Nanobody design against succinate dehydrogenase

The target was succinate dehydrogenase, possibly a single domain of it, with this sequence: MRKILLLTLLLAACSTQSQDAIARGAARSTVTKIVVDRFPGAPVEPVLDCVIDNASATQIYALAADTIGGPTESSIQIVADVVQKPETITCLSTTGLAAVLSGAGA

The starting nanobody, numbered sequentially along its chain rather than by an antibody scheme, was: QVQLQESGGGLVQAGGSLRLSCKASGITLSTYWTTWYRQAPGKERELVALILTTGTIHTVDSVKGRFTISRDNVQNTVYLEMNNLKPEDTAVYYCNAYNFLSGPDYWGQGTQVTVSS

In silico complex, binder last:
Amino acid sequence: MRKILLLTLLLAACSTQSQDAIARGAARSTVTKIVVDRFPGAPVEPVLDCVIDNASATQIYALAADTIGGPTESSIQIVADVVQKPETITCLSTTGLAAVLSGAGA
Amino acid sequence: QVQLQESGGGLVQAGGSLRLSCKASGITLSTYWTTWYRQAPGKERELVALILTTGTIHTVDSVKGRFTISRDNVQNTVYLEMNNLKPEDTAVYYCNAYNFLSGPDYWGQGTQVTVSS
Repeated sequence: MRKILLLTLLLAACSTQSQDAIARGAARSTVTKIVVDRFPGAPVEPVLDCVIDNASATQIYALAADTIGGPTESSIQIVADVVQKPETITCLSTTGLAAVLSGAGA
Repeated sequence: QVQLQESGGGLVQAGGSLRLSCKASGITLSTYWTTWYRQAPGKERELVALILTTGTIHTVDSVKGRFTISRDNVQNTVYLEMNNLKPEDTAVYYCNAYNFLSGPDYWGQGTQVTVSS
């Protein structure tokens, strides 16, 4: 009983960290498609970093679920919400906001 | 039909002030990213200031402290208050409205700002 409980806790901890890392990688794929489409010409990697780093866990899992095929309206809405967060704007301002907005405005 | 109408441009001496307006019809600016751009002769169009749907603002370093962007939701108008104007601020100023979800952005016709030394 106690050994089974300890093993279950270890598996849950590793599974959570592994799922989070897998989900972030998959979410990055979905966000890439959206950024390339909606911010043509923007420096993709800095924008991806700012979006992924400031998305909630729930948002990350939703984006990860949408990796296959084109991004859905739900995933596009998630990215729209994240890019408007104050912390995301601060991130973009220090890494390339002018370049991002030049792409959007072009 | 969506229209953005810039106004408030003109000729001003260095150190002077102007307030540009971007009045929208056919869209509600509070649901758009509204950006002021400027383009000087022979130069590329450049971002000046941005106001997001949340009211968060960003102003580029070259005009920070001199230019202020704001939005009046009742008048459906975005402003650019320009103080301590310099000859290098001479350009056509454009208003842009962008909604991340709907795709195409909208542009005004531009308003000329000329700063004499």

All structures and outcomes here were computed rather than measured, so every statement about binding is a prediction from a modelled interface.

The first mutant combined F100Y and L101K in the binder's CDR3. Phe100 had nestled among target Ile34, Arg38, Phe39, Ile76, Val79 and Ala80, with a backbone hydrogen bond to Arg38, while binder Leu101 lay against target Ile76 and Gln77. Predicted affinity was far lower, and the binder could not be placed reliably. A hydroxyl and a charge may both be costly on this largely nonpolar patch, although their effects were not separated.

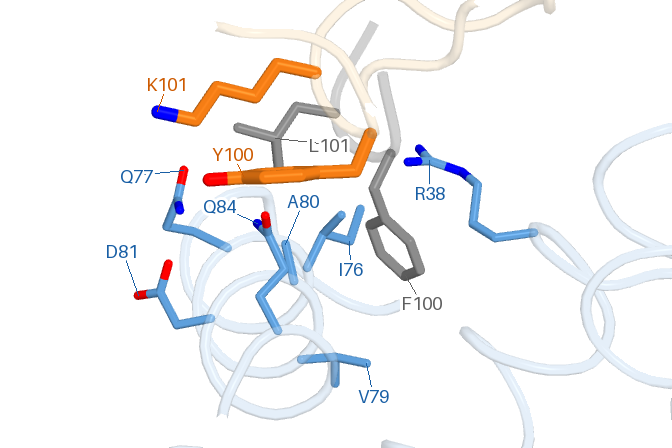
F100Y and L101K, laid onto the earlier pose near target Arg38, Ile76, Gln77 and Ala80, with old side chains gray, new ones orange and target residues blue. Dashes in these pictures mark polar contacts in a single prediction; the text counts only contacts that most of the models share.

D105H changed a CDR3 aspartate that had only grazed target Ala104 and Gly105. This mutant ranked higher and became the template. His105 rested against target Ala104, and binder Leu101 gained a backbone hydrogen bond to target Arg38. A mostly neutral ring probably suited this small, nonpolar loop residue better than a carboxylate did.

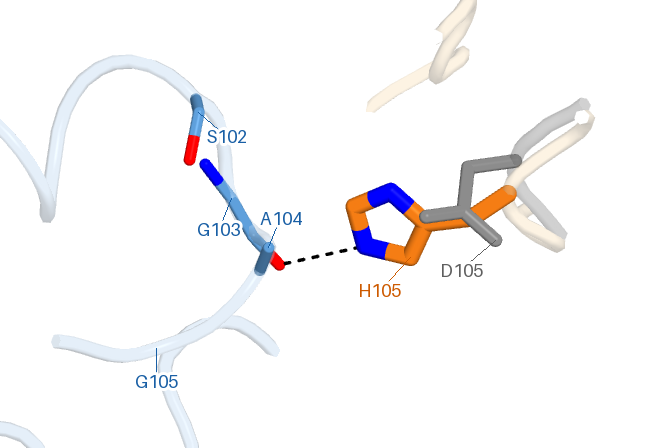
D105H beside target Ala104 and Gly105.

Next came W33F in CDR1, where the tryptophan had touched target Phe39, Val83, Gln84 and Leu101. The result was a large predicted loss, with no dependable binding arrangement. In this template, the smaller ring may have left too little surface to hold the binder in place.

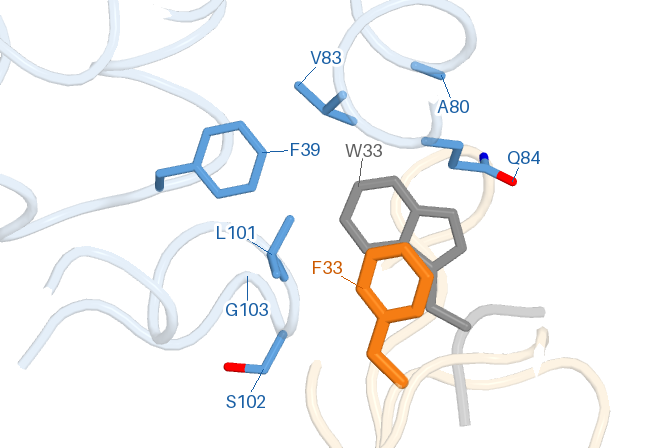
W33F among target Phe39, Val83, Gln84 and Leu101.

W33F was then paired with H58Y, which replaced a CDR2 histidine lying against target Ile89. The pair ranked far lower, and its position on the target was uncertain. Because W33F alone had done the same, the result said little about the tyrosine, except that it did not compensate here.

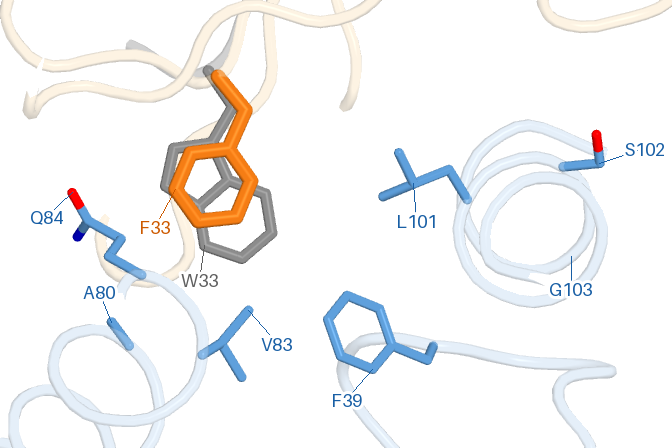
W33F near target Phe39, Val83 and Leu101.

Another mutant joined W33F to F100Y, altering both of the aromatic residues that met target Phe39. The modelled interaction became much weaker, and no trustworthy complex emerged. W33F could account for that by itself, leaving the cost of the added hydroxyl unknown.

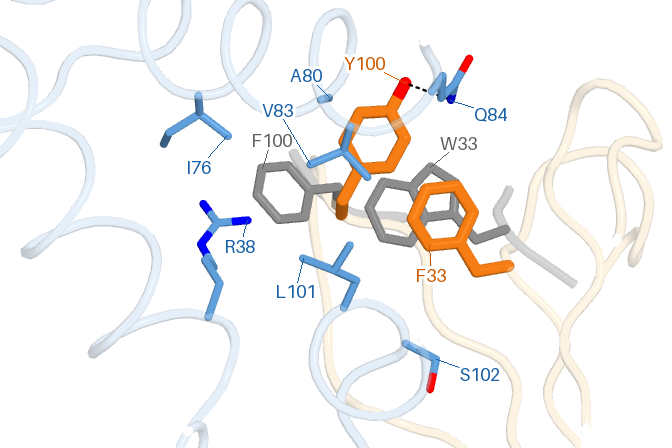
F100Y and W33F with target Arg38, Ile76, Val83 and Leu101.

L101H and S102A changed neighbouring CDR3 residues. Binder Leu101 had contacted target Ile76 and Gln77 and bonded to Arg38 through its backbone, whereas binder Ser102 had scarcely reached Arg38. The mutant was inferior by the score. His101 hydrogen bonded to Gln77 but lost Ile76 and the Arg38 bond, and Ala102 found no lasting partner. The new polar contact apparently did not repay what the leucine had supplied, though the serine change may also have mattered.

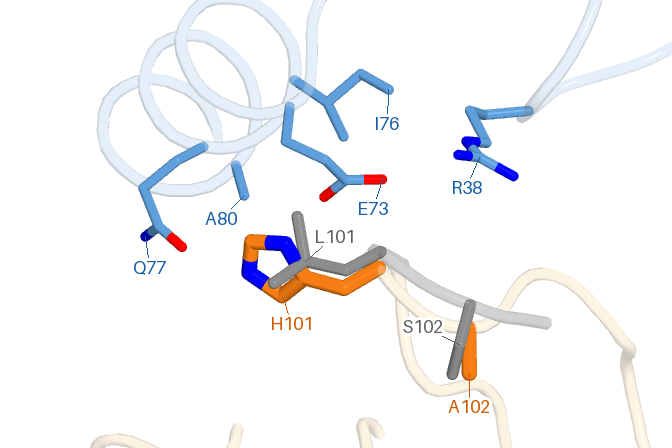
L101H and S102A near target Arg38, Ile76 and Gln77.

In CDR2, L52P was combined with H58Y. Leu52 had leaned on target Gln84 and Ile89, and His58 also on Ile89. Predicted affinity fell sharply, and the model settled on no convincing arrangement. Proline removes a backbone NH and restricts the chain, so distortion of CDR2 was a plausible but untested explanation.

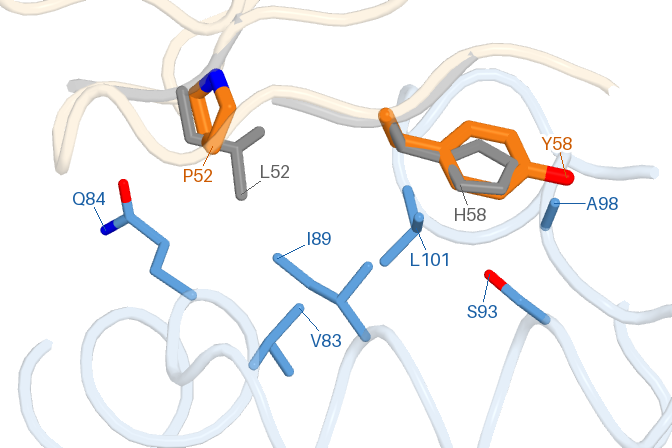
H58Y and L52P, laid onto the earlier pose near target Gln84, Ile89 and Ser93.

L52I and L101I exchanged two binder leucines for their isomer, the former contacting target Gln84 and Ile89, the latter Arg38, Ile76 and Gln77. This mutant ranked lower. Ile52 kept its partners, but Ile101 retained only Gln77. Binder Trp33 traded target Phe39 for Ile89, and His105 reached target Gly105, while Thr53 lost its backbone bond to target Gln84 and Thr54 its contact there. Branching closer to the backbone may have shifted both loops, suggesting that shape mattered as well as hydrophobicity.

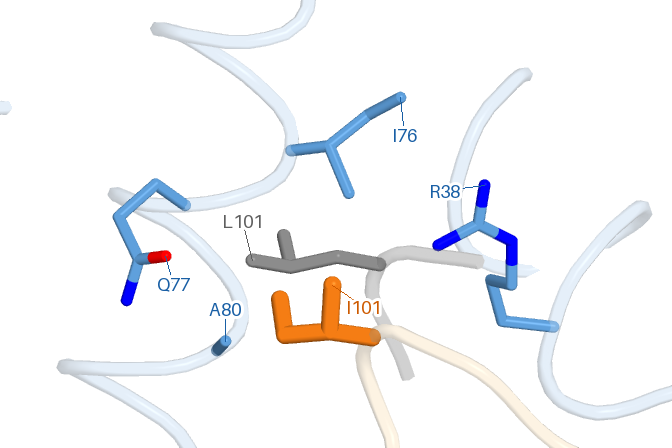
L101I beside target Arg38, Ile76 and Gln77.

W33R and F100V replaced the tryptophan by target Val83 and Leu101 and the phenylalanine in the pocket around target Ile76. A large predicted loss followed, with the binding geometry unresolved. Arginine brought charge to a mostly nonpolar surface and valine was probably too short for the pocket; either could have been responsible.

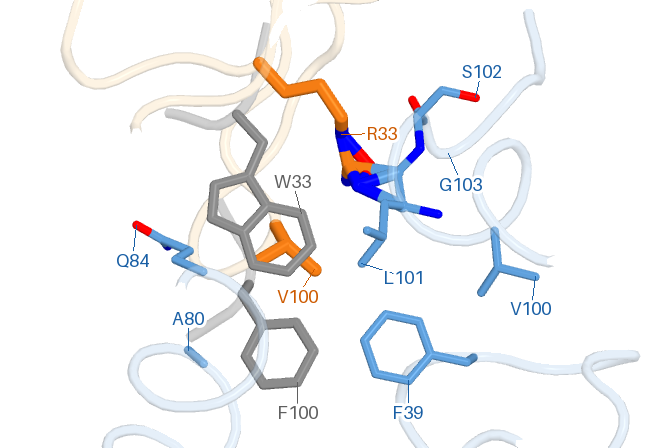
F100V and W33R with target Phe39, Ala80, Gln84 and Leu101.

Y98F removed the hydroxyl from a CDR3 tyrosine that only brushed target Arg38 in the template. The mutant was far inferior by the score and could not be positioned with confidence. The template's sparse contact did not explain this. In the starting design, however, Tyr98 had hydrogen bonded to the Arg38 backbone, a role phenylalanine cannot fill.

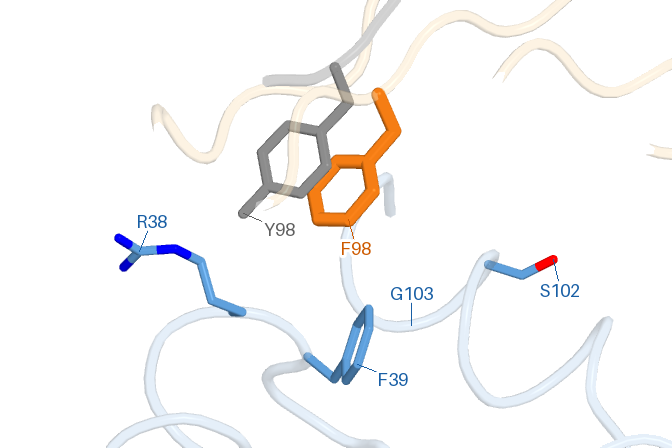
Y98F near target Arg38, Phe39 and Ser102.

T53S and Y98K came together. Thr53 in CDR2 had made side-chain and backbone hydrogen bonds to target Gln84, and Tyr98 had sat at the edge of target Arg38. Predicted affinity was much lower, without a reliable complex. Serine preserved a hydroxyl, so suspicion fell more on the lysine, which removed the ring and put a positive charge near an arginine.

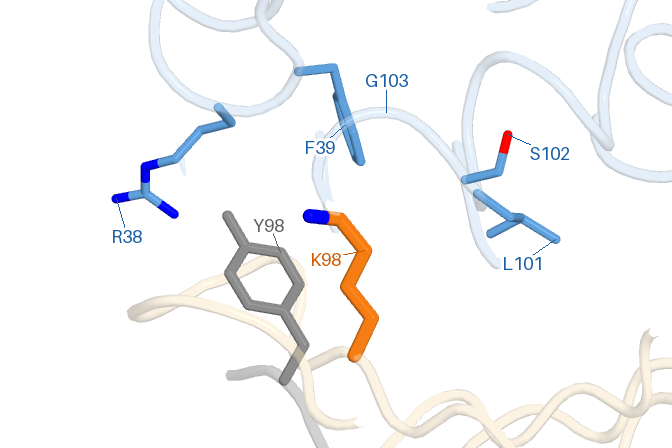
Y98K near target Arg38, Phe39 and Gly103.

L50V shortened a CDR2 residue resting on target Leu101, and the accompanying F100S removed the ring from the pocket around target Ile34, Phe39 and Ile76. The modelled interaction weakened greatly, and the binder's placement became doubtful. Both changes removed nonpolar bulk, with serine in particular likely to leave its pocket empty.

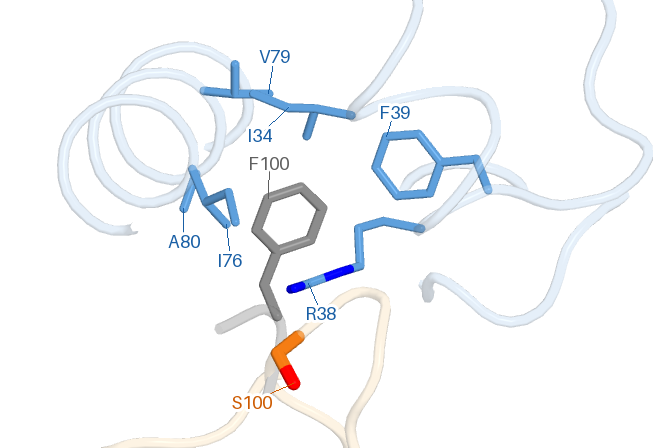
F100S, laid onto the earlier pose among target Ile34, Phe39, Ile76 and Val79.

L52F enlarged the CDR2 leucine that touched target Gln84 and Ile89. Predicted affinity was essentially unchanged, and the template was retained. Phe52 met the same partners, while binder Trp33 exchanged target Phe39 for Ala80. The site seemed to have room for a ring but nothing extra to offer it.

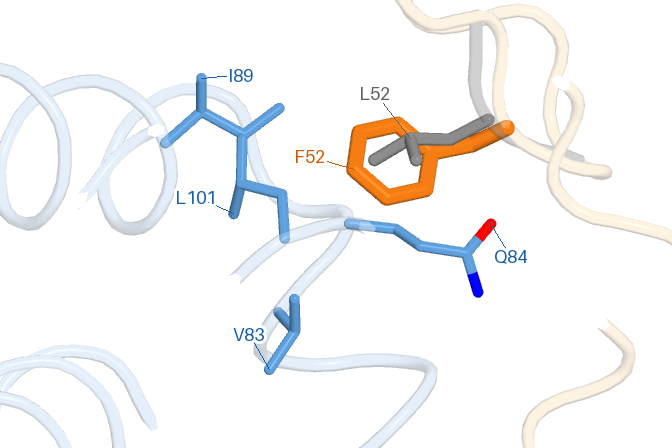
L52F beside target Gln84 and Ile89.

T35S and Y98N altered a CDR1 threonine with no persistent target contact and the tyrosine bordering target Arg38. This mutant ranked much lower and yielded no credible binding mode. The contacts gave little explanation. Still, aromatic, charged and small polar replacements of Tyr98 had now all appeared in large predicted losses, hinting that both its ring and hydroxyl were useful.

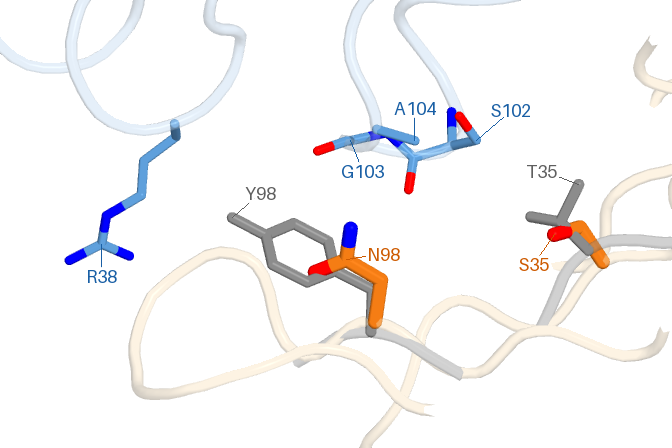
Y98N and T35S, laid onto the earlier pose near target Arg38, Ser102 and Gly103.

H58Y was next combined with P104E. His58 had touched target Ile89, while Pro104 in CDR3 had no regular partner. The mutant brought a large predicted gain and became the template. Tyr58 kept Ile89 and extended to target Ser93 and Leu97, whereas Glu104 remained without a stable contact. The larger ring covering more of the target was the visible explanation, but replacing the proline could also have helped CDR3 settle, and neither change was tested alone.

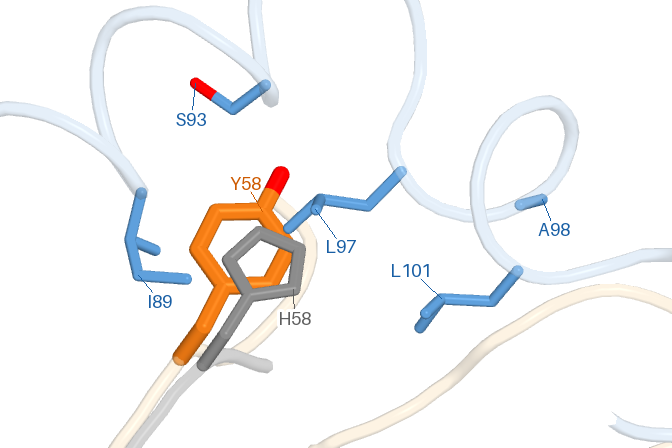
H58Y beside target Ile89, Ser93 and Leu97.

T56H changed a CDR2 threonine that lay just within reach of target Gln84 and Pro86. It was inferior by the score. His56 made a fuller contact with Pro86, so the contacts did not account for the loss. The bulkier side chain may have fitted the loop less comfortably.

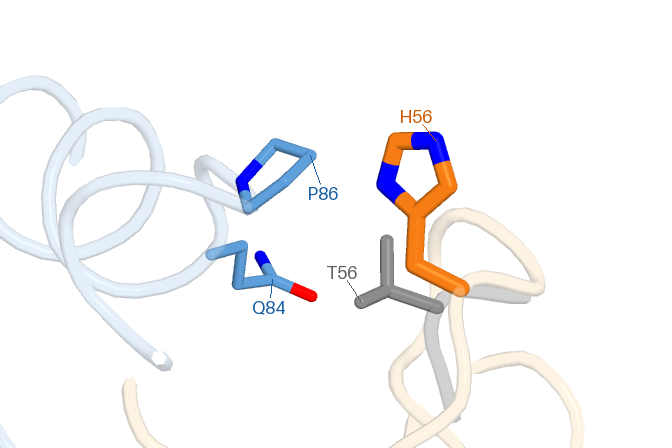
T56H near target Gln84 and Pro86.

N96I and F100M were made together in CDR3. Asn96 had only skimmed target Gly105, while Phe100 still filled the pocket between target Arg38, Phe39 and Ile76. Predicted affinity dropped steeply, and the complex was poorly defined. Flexible methionine may be a poor substitute for a rigid, flat ring, though the isoleucine could also have disturbed the base of the loop.

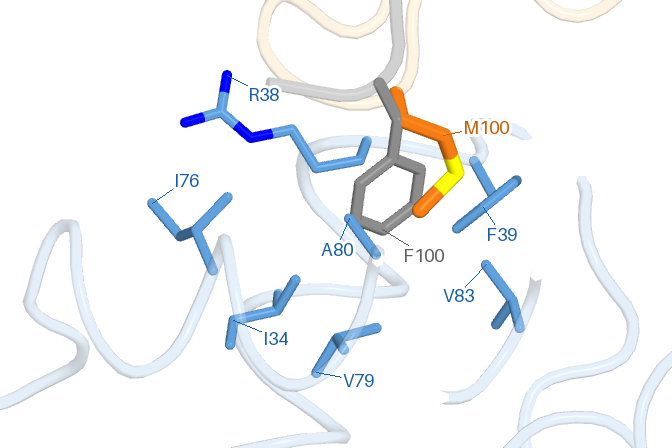
F100M among target Ile34, Arg38, Phe39 and Ile76.

W33Y and T53D changed two binder residues that both hydrogen bonded to target Gln84 in this template; Trp33 also touched target Phe39, Val83 and Leu101. The pair ranked far lower, with no secure placement on the target. Tyrosine may have pushed a hydroxyl against nonpolar surface, and aspartate may have upset the bonding around Gln84.

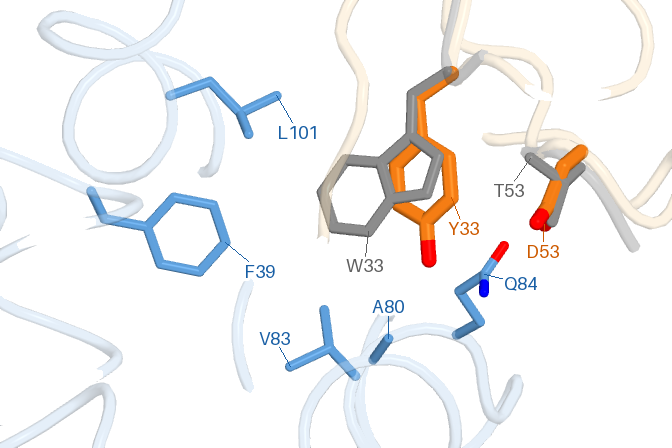
W33Y and T53D, laid onto the earlier pose near target Phe39, Val83, Gln84 and Leu101.

W33F returned, this time with G103A, on the template carrying H58Y, P104E and D105H. Trp33 had the contacts just described, and binder Gly103 in CDR3 had barely met target Arg38. The modelled interaction became stronger, and both changes were kept. Phe33 held target Val83, Gln84 and Leu101 but gave up Phe39 and the hydrogen bond, while Ala103 settled against Arg38. Binder Thr35 and Tyr37 gained contact with target Ser102, the tyrosine through a hydrogen bond, and Tyr58 lost target Leu97.

The smaller ring may have let the target sit closer to the framework once other positions supplied enough support. Given the earlier result for W33F alone, its effect appeared to depend on context, but whether that meant G103A or the intervening changes was unresolved.

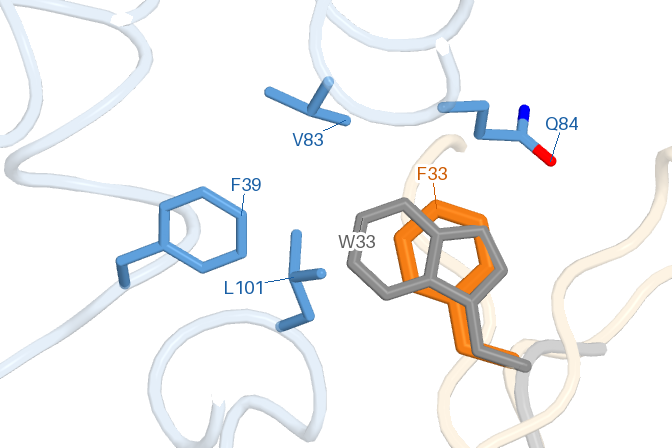
W33F with target Phe39, Val83, Gln84 and Leu101.

That mutant was the best design overall. It carried W33F, H58Y, G103A, P104E and D105H, ranked far higher than the start and had a confidently predicted interface. Its sequence was: QVQLQESGGGLVQAGGSLRLSCKASGITLSTYFTTWYRQAPGKERELVALILTTGTIYTVDSVKGRFTISRDNVQNTVYLEMNNLKPEDTAVYYCNAYNFLSAEHYWGQGTQVTVSS

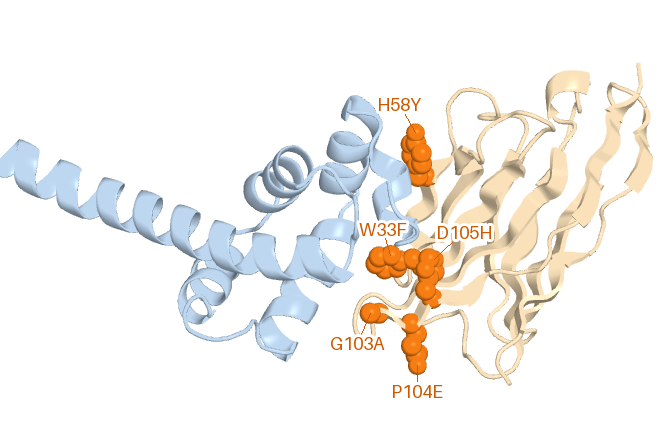
The whole final complex, with the target pale blue, the binder pale orange and side chains that differ from the start as orange spheres.

The predictions favored a binder anchored by Phe100 in the mostly helical pocket of target Ile34, Arg38, Phe39, Ile76, Val79 and Ala80. Every mutant replacing it lost heavily, although each carried a second change. Beside it, they favored leucine at binder position 101 for target Ile76 and Gln77, and tyrosine at 98, which in the final model bonded to the target's Arg38 backbone. The higher-ranking designs also placed histidine at 105 against target Ala104 and, in the best, alanine at 103 against Arg38.

Across the rest of the site, the predictions favored an aromatic residue at binder position 33 over target Val83 and Leu101, with phenylalanine succeeding only in the final context. Leucine or phenylalanine served at 52, Thr53 supplied hydrogen bonds to target Gln84, and tyrosine at 58, introduced with Glu104, covered target Ile89 and Ser93. Framework Tyr37 and Leu47 met the target helix running through Ala98 and Ser102. The results argued against charged or small side chains at the nonpolar anchors, proline at 52, histidine at 56 and any loss of the Tyr98 hydroxyl.